# Nanobody design against a SUI1 domain-containing protein from Oxymonadida

Target sequence: MSTNIPGITQVDPFKSEIEETAAGADGLIHLRVQNRVGKKKVTTITGFNDMVNFDAVLKRLQKDFNCGGSIVDDKEFGRVLRVNGDFRDQLKKFLVDNGMVHENQIKIHVG

Starting nanobody, numbered sequentially like the target: QVQLQESGGGLVQPGGSLRLSCAASGTKDGLIDMGWYRQAPGKERELVASINIFIGTSYAESVEGRFTISRDNVKNTLYLQMNSLKPEDTAMYYCRDELSGSWGQGTQVTVSS

Structure prediction before any mutation:
């Protein structure tokens, strides 16, 4: 479809409201970077719903980004995906390119 | 270029079962995000089931509990197991590669009442 509505990137007329994305209750995936000891950085992904196959995502990210990472259970945010390094922009592209979320569901935190 | 070929449709009595197959070729990274759609005469094409290897499966309310979407990574083939078929399931069924937007040619399912 070539027609765009303000605030909406692309609408596929064959999709129904049953289409699932990876985003949970608030509808947003949050990408944040945290500084670690020794100028190391870790990027975290929060906001995934519990249907997401975290192991498959982590394995693919480690391969594509050539990085380490982990899955951490957080009492507030649930399961959190972490990758070693600052991969905020690359993670946004990965999530969109693999059909996991729409671009407007991603918030990159400056930091 | 992605190419999709459905098979497994046919005529079945109410309550019967069918398994549809969708053989794929030309996919960049395999069957990452796929869907089964159907179109009955005089109706719009509708999503019936979807599968994404990272977020799982979803089903239309009308088929939930009766249909199961799955994939075979070795054969690069998408499946739709349809149980407890009803006359209202009669339609042309299409598979779609959601990342490329490519469609198969469809396979007819007819449930006689």
């Amino acid at each position: 479809m070539s027609t765009n509505i303000p605030g909406i990137t692309q609408v596929d007329p064959f999709k129904s409201e049953i289409e699932e994305t990876a985003a949970g209750a608030d509808g947003l995936i949050h990408l944040r970077v945290q500084n670690r000891v020794g100028k190391k950085k870790v990027t975290t992904i929060t906001g995934f719903n519990d249907m997401v196959n975290f192991d498959a995502v982590l394995k693919r990210l480690q391969k594509d980004f050539n990085c380490g990472g982990s899955i951490v259970d957080d009492k507030e945010f649930g399961r959190v995906l972490r990758v070693n390094g600052d991969f905020r922009d690359q993670l946004k592209k990965f999530l969109v390119d693999n059909g996991m979320v729409h671009e407007n569901q991603i918030k990159i935190h400056v930091g | 270029q992605v190419q999709l070929q459905e098979s497994g449709g046919g005529l079945v009595q109410p309550g019967g079962s069918l398994r549809l197959s969708c053989a794929a070729s030309g996919t960049k990274d395999g069957l990452i995000d796929m869907g089964w759609y159907r179109q009955a005469p005089g109706k719009e094409r509708e999503l019936v089931a979807s599968i994404n290897i990272f977020i799982g499966t979803s089903y239309a309310e009308s088929v939930e509990g009766r249909f199961t979407i799955s994939r075979d990574n070795v054969k690069n083939t998408l499946y739709l197991q349809m149980n407890s078929l009803k006359p209202e399931d009669t339609a042309m069924y299409y598979c779609r590669d959601e990342l490329s937007g490519s469609w198969g040619q469809g396979t007819q399912v007819t449930v006689s009442s």

All structures and binding outcomes here come from computation, not from experiment.

## CDR2 and CDR1 at the target's helices and loops

The F54V/Y59E mutant is predicted to destabilize the complex severely. In the starting design, CDR2 residue F54 packs against target A56, V57, R60, F94, N98 and M100 and makes a backbone-to-backbone hydrogen bond with target N53, while binder Y59 only grazes target I18. The mutant has no reliable placement. Valine is probably too small for this largely hydrophobic patch, though the added charge at 59 may share the blame.

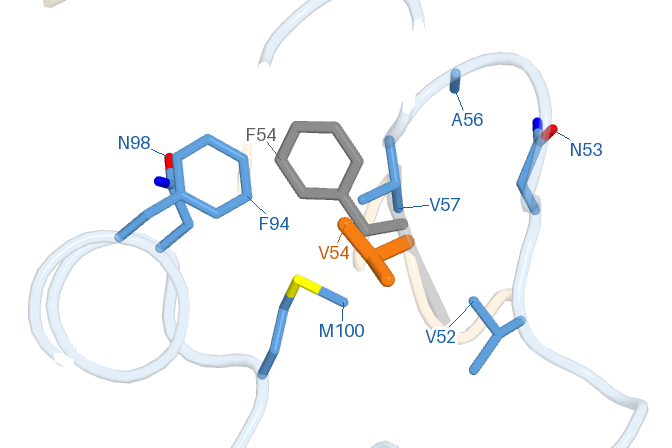
F54V laid onto the earlier pose near target A56, V57, F94 and M100, with the old side chain gray, the new one orange and target residues blue. Dashes in these pictures mark polar contacts in a single prediction; the description keeps to bonds found in a majority of the models.

D33Y/S100T gives a predicted gain and becomes the running best. In CDR1, D33 hardly reaches target G99, whereas the tyrosine packs against it, as a flat ring can against a residue with no side chain. Binder position 100, in CDR3, has no lasting contact either way. Tyrosine is the likelier contributor, but the swaps are not tested apart.

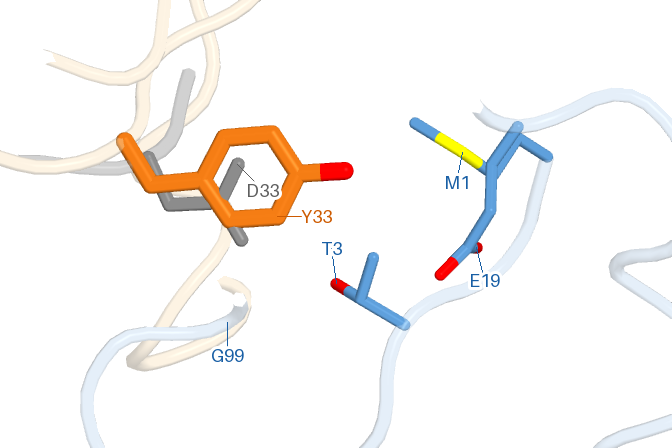
D33Y with target M1, T3, E19 and G99.

With N52D/I55L, the modelled interaction gets much weaker. CDR2 residue N52 hydrogen-bonds to the backbone of target N98, and binder I55 rests on target T21, A22 and M100. No dependable pose remains after the swaps. Aspartate lacks asparagine's hydrogen-bond donor and leucine branches differently from isoleucine, so either could spoil the fit.

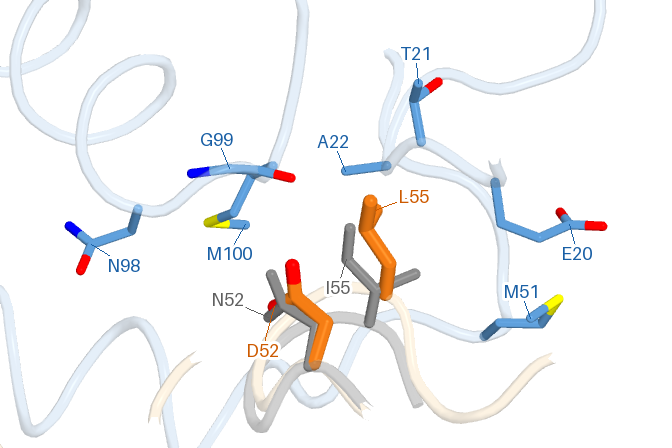
N52D/I55L laid onto the earlier pose near target T21, A22, N98 and M100.

D29Q/Y33R leaves predicted affinity about the same and is not kept. In CDR1, glutamine brushes target R60 as aspartate did, and also target N98. Arginine takes over the packing on target G99, suggesting that this contact needs no aromatic ring. The pose shifts, and binder I55 loses its packing on target A22.

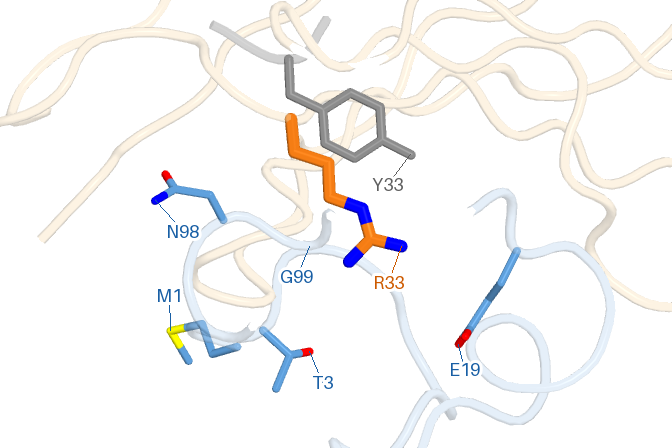
Y33R with target E19, N98 and G99.

D29N alone brings a large predicted loss. The binder's faint contact with target R60 disappears and the pose moves. Losing a negative charge near an arginine could matter, but glutamine is also neutral and was tolerated alongside Y33R. The contacts do not explain a drop this large.

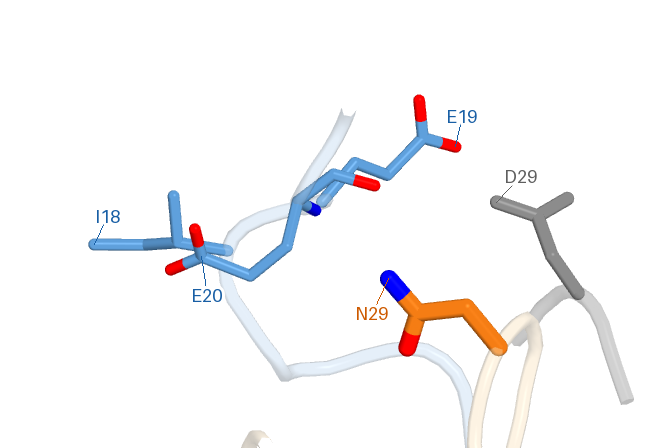
D29N, with the old binder laid onto the new pose, near target I18, E19 and E20.

F54L/S58A is expected to reduce affinity sharply. Leucine keeps the backbone bond to target N53 and most of the phenylalanine's packing, but no longer reaches target R60. Also in CDR2, position 58 trades a glancing contact with target E20 for one with target I18. The patch may need the full aromatic ring, although removing the serine hydroxyl could also count.

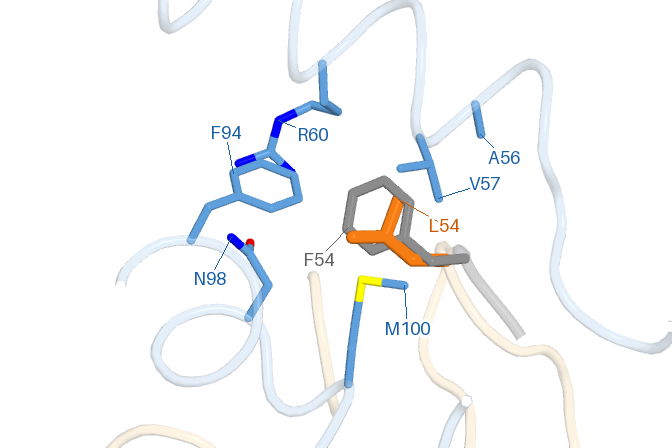
F54L among target A56, V57, R60, F94, N98 and M100.

N52H is predicted to stabilize the complex and joins D33Y/S100T in the running best. Histidine preserves the hydrogen bond to the backbone of target N98. Binder I32 now packs on that same residue, while binder Y33 loses its packing on target G99. The ring may help by keeping a donor in place while settling the neighbouring CDR1 differently.

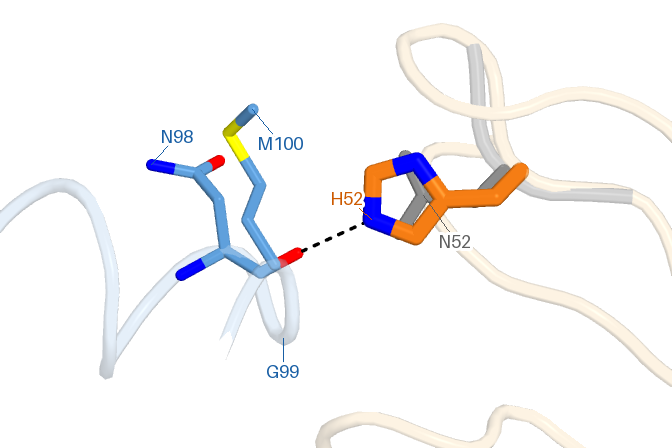
N52H beside target N98, G99 and M100.

## CDR3 and its neighbours along the target's N-terminal stretch

L31I/E98R makes no appreciable difference to the modelled interaction, so the running best stands. CDR1 position 31 has no steady contact with either side chain. In CDR3, E98 makes a backbone hydrogen bond to target K15, and the arginine gives this up, only skimming target E17 and E20 in a shifted pose. The charges are complementary, but no salt bridge forms.

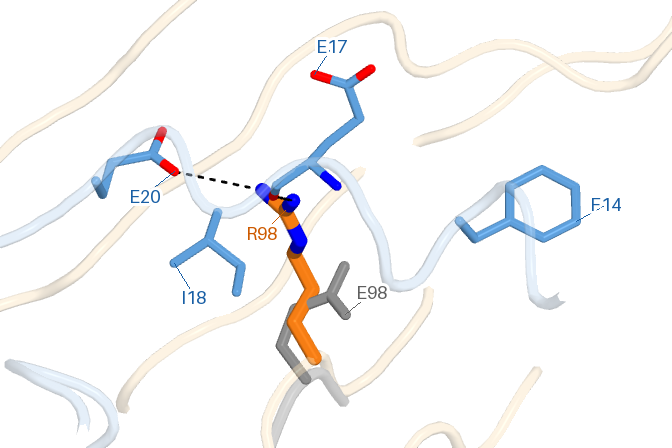
E98R near target F14, E17, I18 and E20.

For I32L/Y33N, the predicted loss is large. Before these CDR1 swaps, I32 packs on target N98 and Y33 lightly touches target E20 and G99. Afterwards the binder cannot be placed with confidence. Leucine may fit less well, or asparagine may be too short for a position where the longer tyrosine and arginine both fared better.

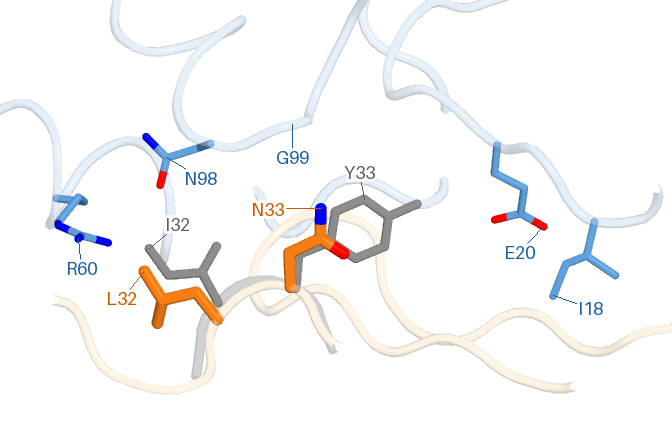
I32L/Y33N with target I18, E20, R60, N98 and G99.

I53L/R96T is predicted to destabilize the complex strongly. CDR3 residue R96 forms a salt bridge with target D12, which the short, neutral threonine cannot replace. The pose shifts, CDR2 position 53 grazes target E20 instead of target R60, and binder I55 comes off target T21. The broken bridge is a plausible cause, though I53L may add to it.

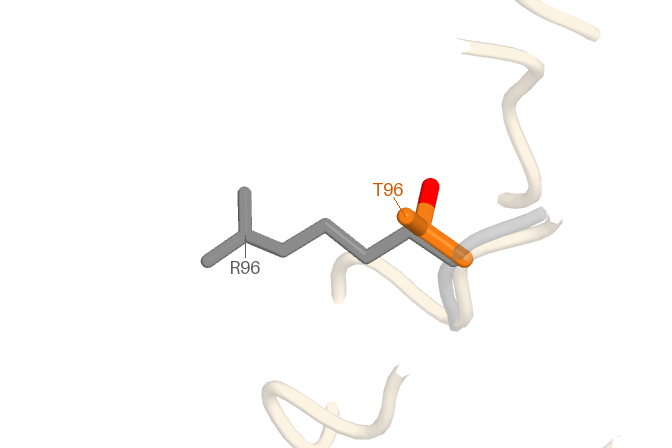
R96T, with the old binder laid onto the new pose and no target residue close enough to draw.

K28I/E98R is expected to enhance affinity, and both swaps enter the running best. This time the CDR3 arginine forms a salt bridge with target E20 and a hydrogen bond to the backbone of target I18. Binder Y33 and I55 gain packing on target E20, and Y33 also bonds to its backbone. Replacing an acid with a base plausibly suits this acidic loop. Yet E98R brought no gain with L31I, so the partner swap seems to matter, even though CDR1 position 28 has no steady target contact before or after.

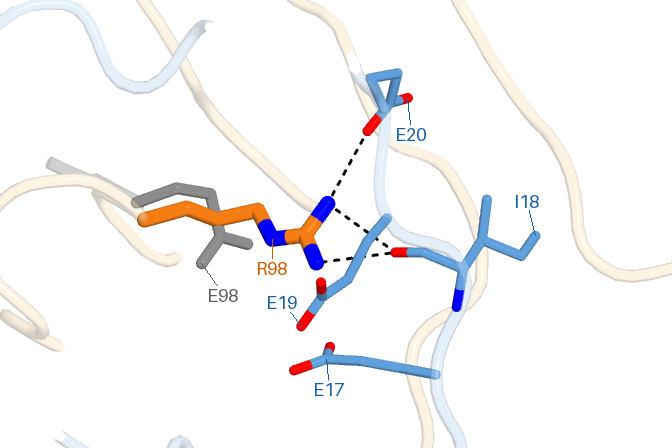
E98R alongside target E17, I18, E19 and E20.

The modelled interaction gets weaker with R96E. The salt bridge to target D12 is gone, and the glutamate finds no partner. Binder Y33 also loses its hydrogen bonds and packing with target E20. This single swap supports the inference that a positive charge at 96 helps hold the binder along the acidic stretch.

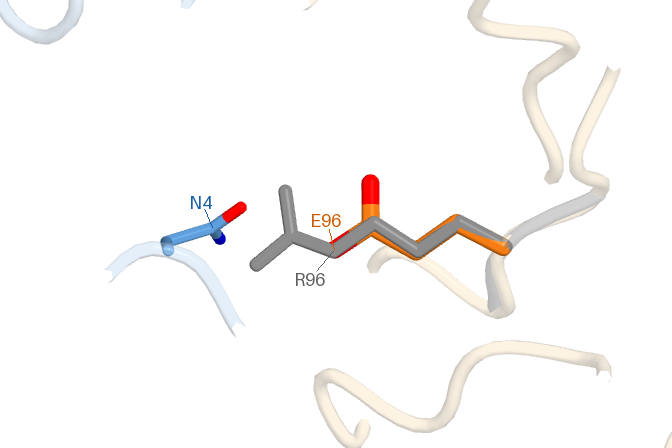
R96E, with the old binder laid onto the new pose, near target N4.

## Around the target's E20 loop

D29Y/I55N produces a large predicted loss. In the running best, CDR1 residue D29 now forms a salt bridge with target R60, and CDR2 residue I55 packs across target E20, T21, A22 and M100. The mutant yields no trustworthy pose. Tyrosine cannot make the charge pair, and asparagine puts a polar group on a partly hydrophobic surface, so both swaps are suspect.

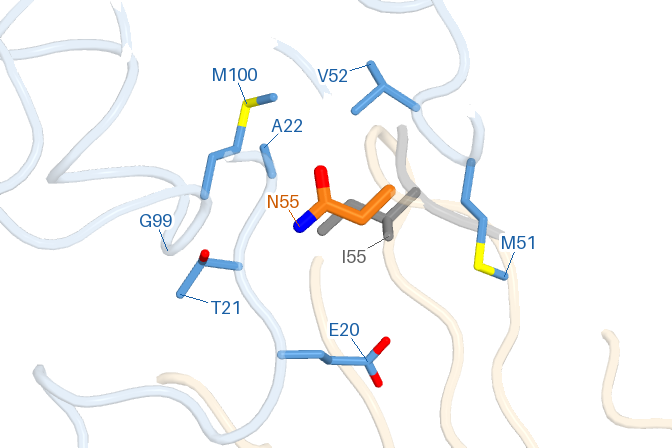
I55N near target E20, T21, A22 and M100.

S58M is expected to reduce affinity. This CDR2 serine packs on target I18 and makes two hydrogen bonds with target E20, one involving backbone. Methionine packs on both residues but makes neither bond, and binder Y33 loses a hydrogen bond to target E20 too. A small hydroxyl appears to serve better here than hydrophobic bulk.

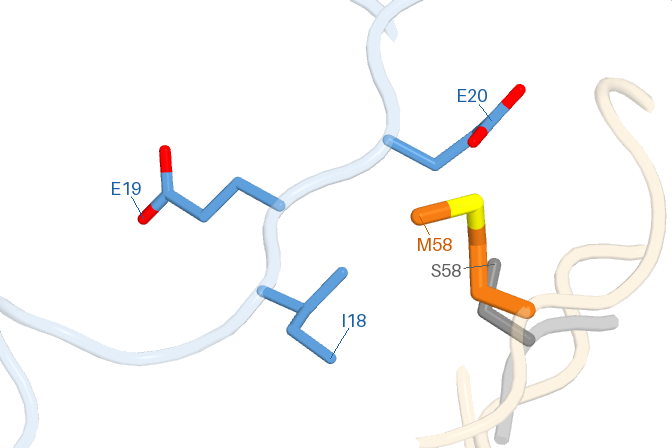
S58M beside target I18, E19 and E20.

R98S is predicted to destabilize the complex. Serine loses both the salt bridge with target E20 and the bond to the backbone of target I18. Binder Y33 and S50 each give up a hydrogen bond to target E20, and Y33 its packing there. The long, positive arginine seems to organize this cluster of contacts.

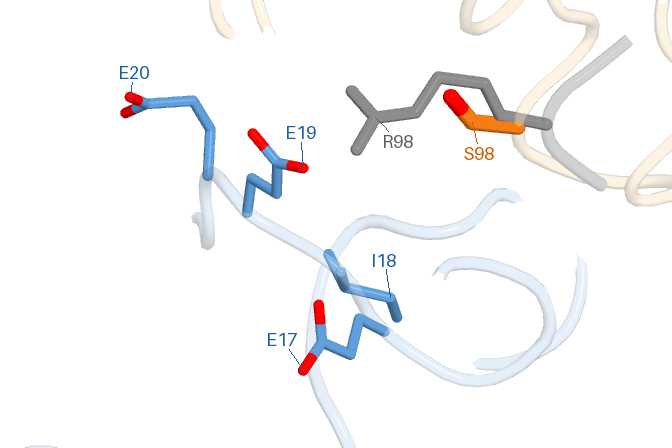
R98S with target E17, I18, E19 and E20.

With H52L/I55K, the modelled interaction becomes far weaker, and no convincing pose is found. Leucine's side chain cannot reproduce the hydrogen bond from binder H52 to the backbone of target N98. Lysine brings a charge to where binder I55 lay against target T21, A22 and M100. Either CDR2 swap could be responsible.

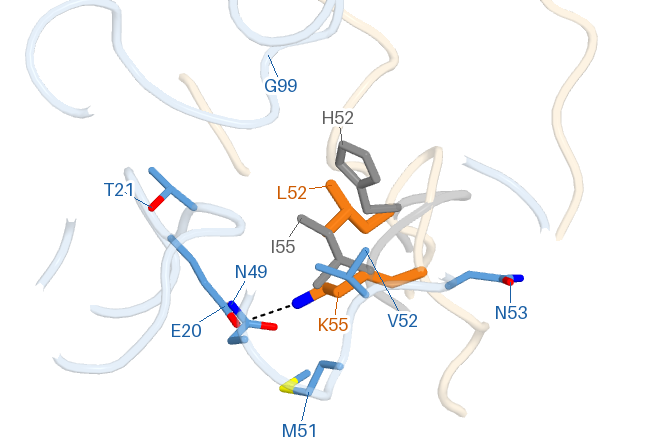
H52L/I55K near target E20, T21, M51 and G99.

## The interface as a whole

The overall best carries K28I, D33Y, N52H, E98R and S100T. It is predicted to bind far better than the starting nanobody, with moderate confidence in the modelled interface.

Final sequence: QVQLQESGGGLVQPGGSLRLSCAASGTIDGLIYMGWYRQAPGKERELVASIHIFIGTSYAESVEGRFTISRDNVKNTLYLQMNSLKPEDTAMYYCRDRLTGSWGQGTQVTVSS

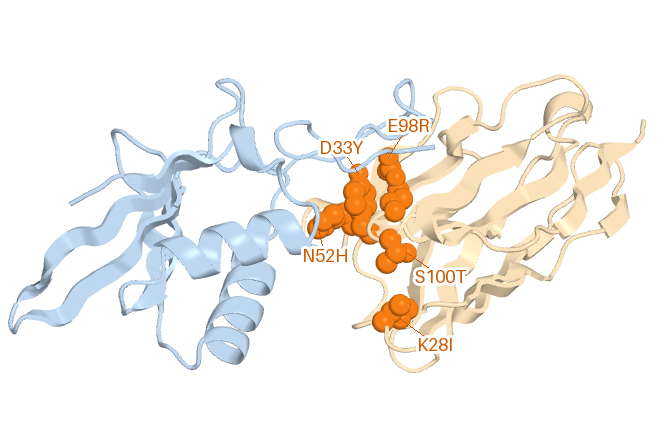
The final complex, with the target pale blue, the binder pale orange and the side chains that differ from the start as orange spheres.

At the target's helices, the predictions favor a large aromatic side chain at binder 54, with isoleucine at 55 covering target T21, A22 and M100. Smaller residues at 54 and every replacement at 55 come with large predicted losses, though always alongside a second swap. Beside target N98 they favor a hydrogen-bond donor at binder 52, histidine over asparagine, with binder I32 and L99 packing nearby. Aspartate at binder 29 pairs with target R60, and asparagine is a poor substitute.

Along the acidic N-terminal stretch, the predictions favor arginine at binder 96 for target D12 and at binder 98 for target E20, the latter in the design that also carries K28I. The hydroxyl-bearing binder residues Y33, S50 and S58 complete the hydrogen bonding around target E20. Framework residues R45, W103 and L47 pack on target F14 and I18 but are never varied. The predictions argue against reversing the charge at 96, replacing the arginine at 98 with a short neutral residue, or trading the serine at 58 for a bulky hydrophobic one.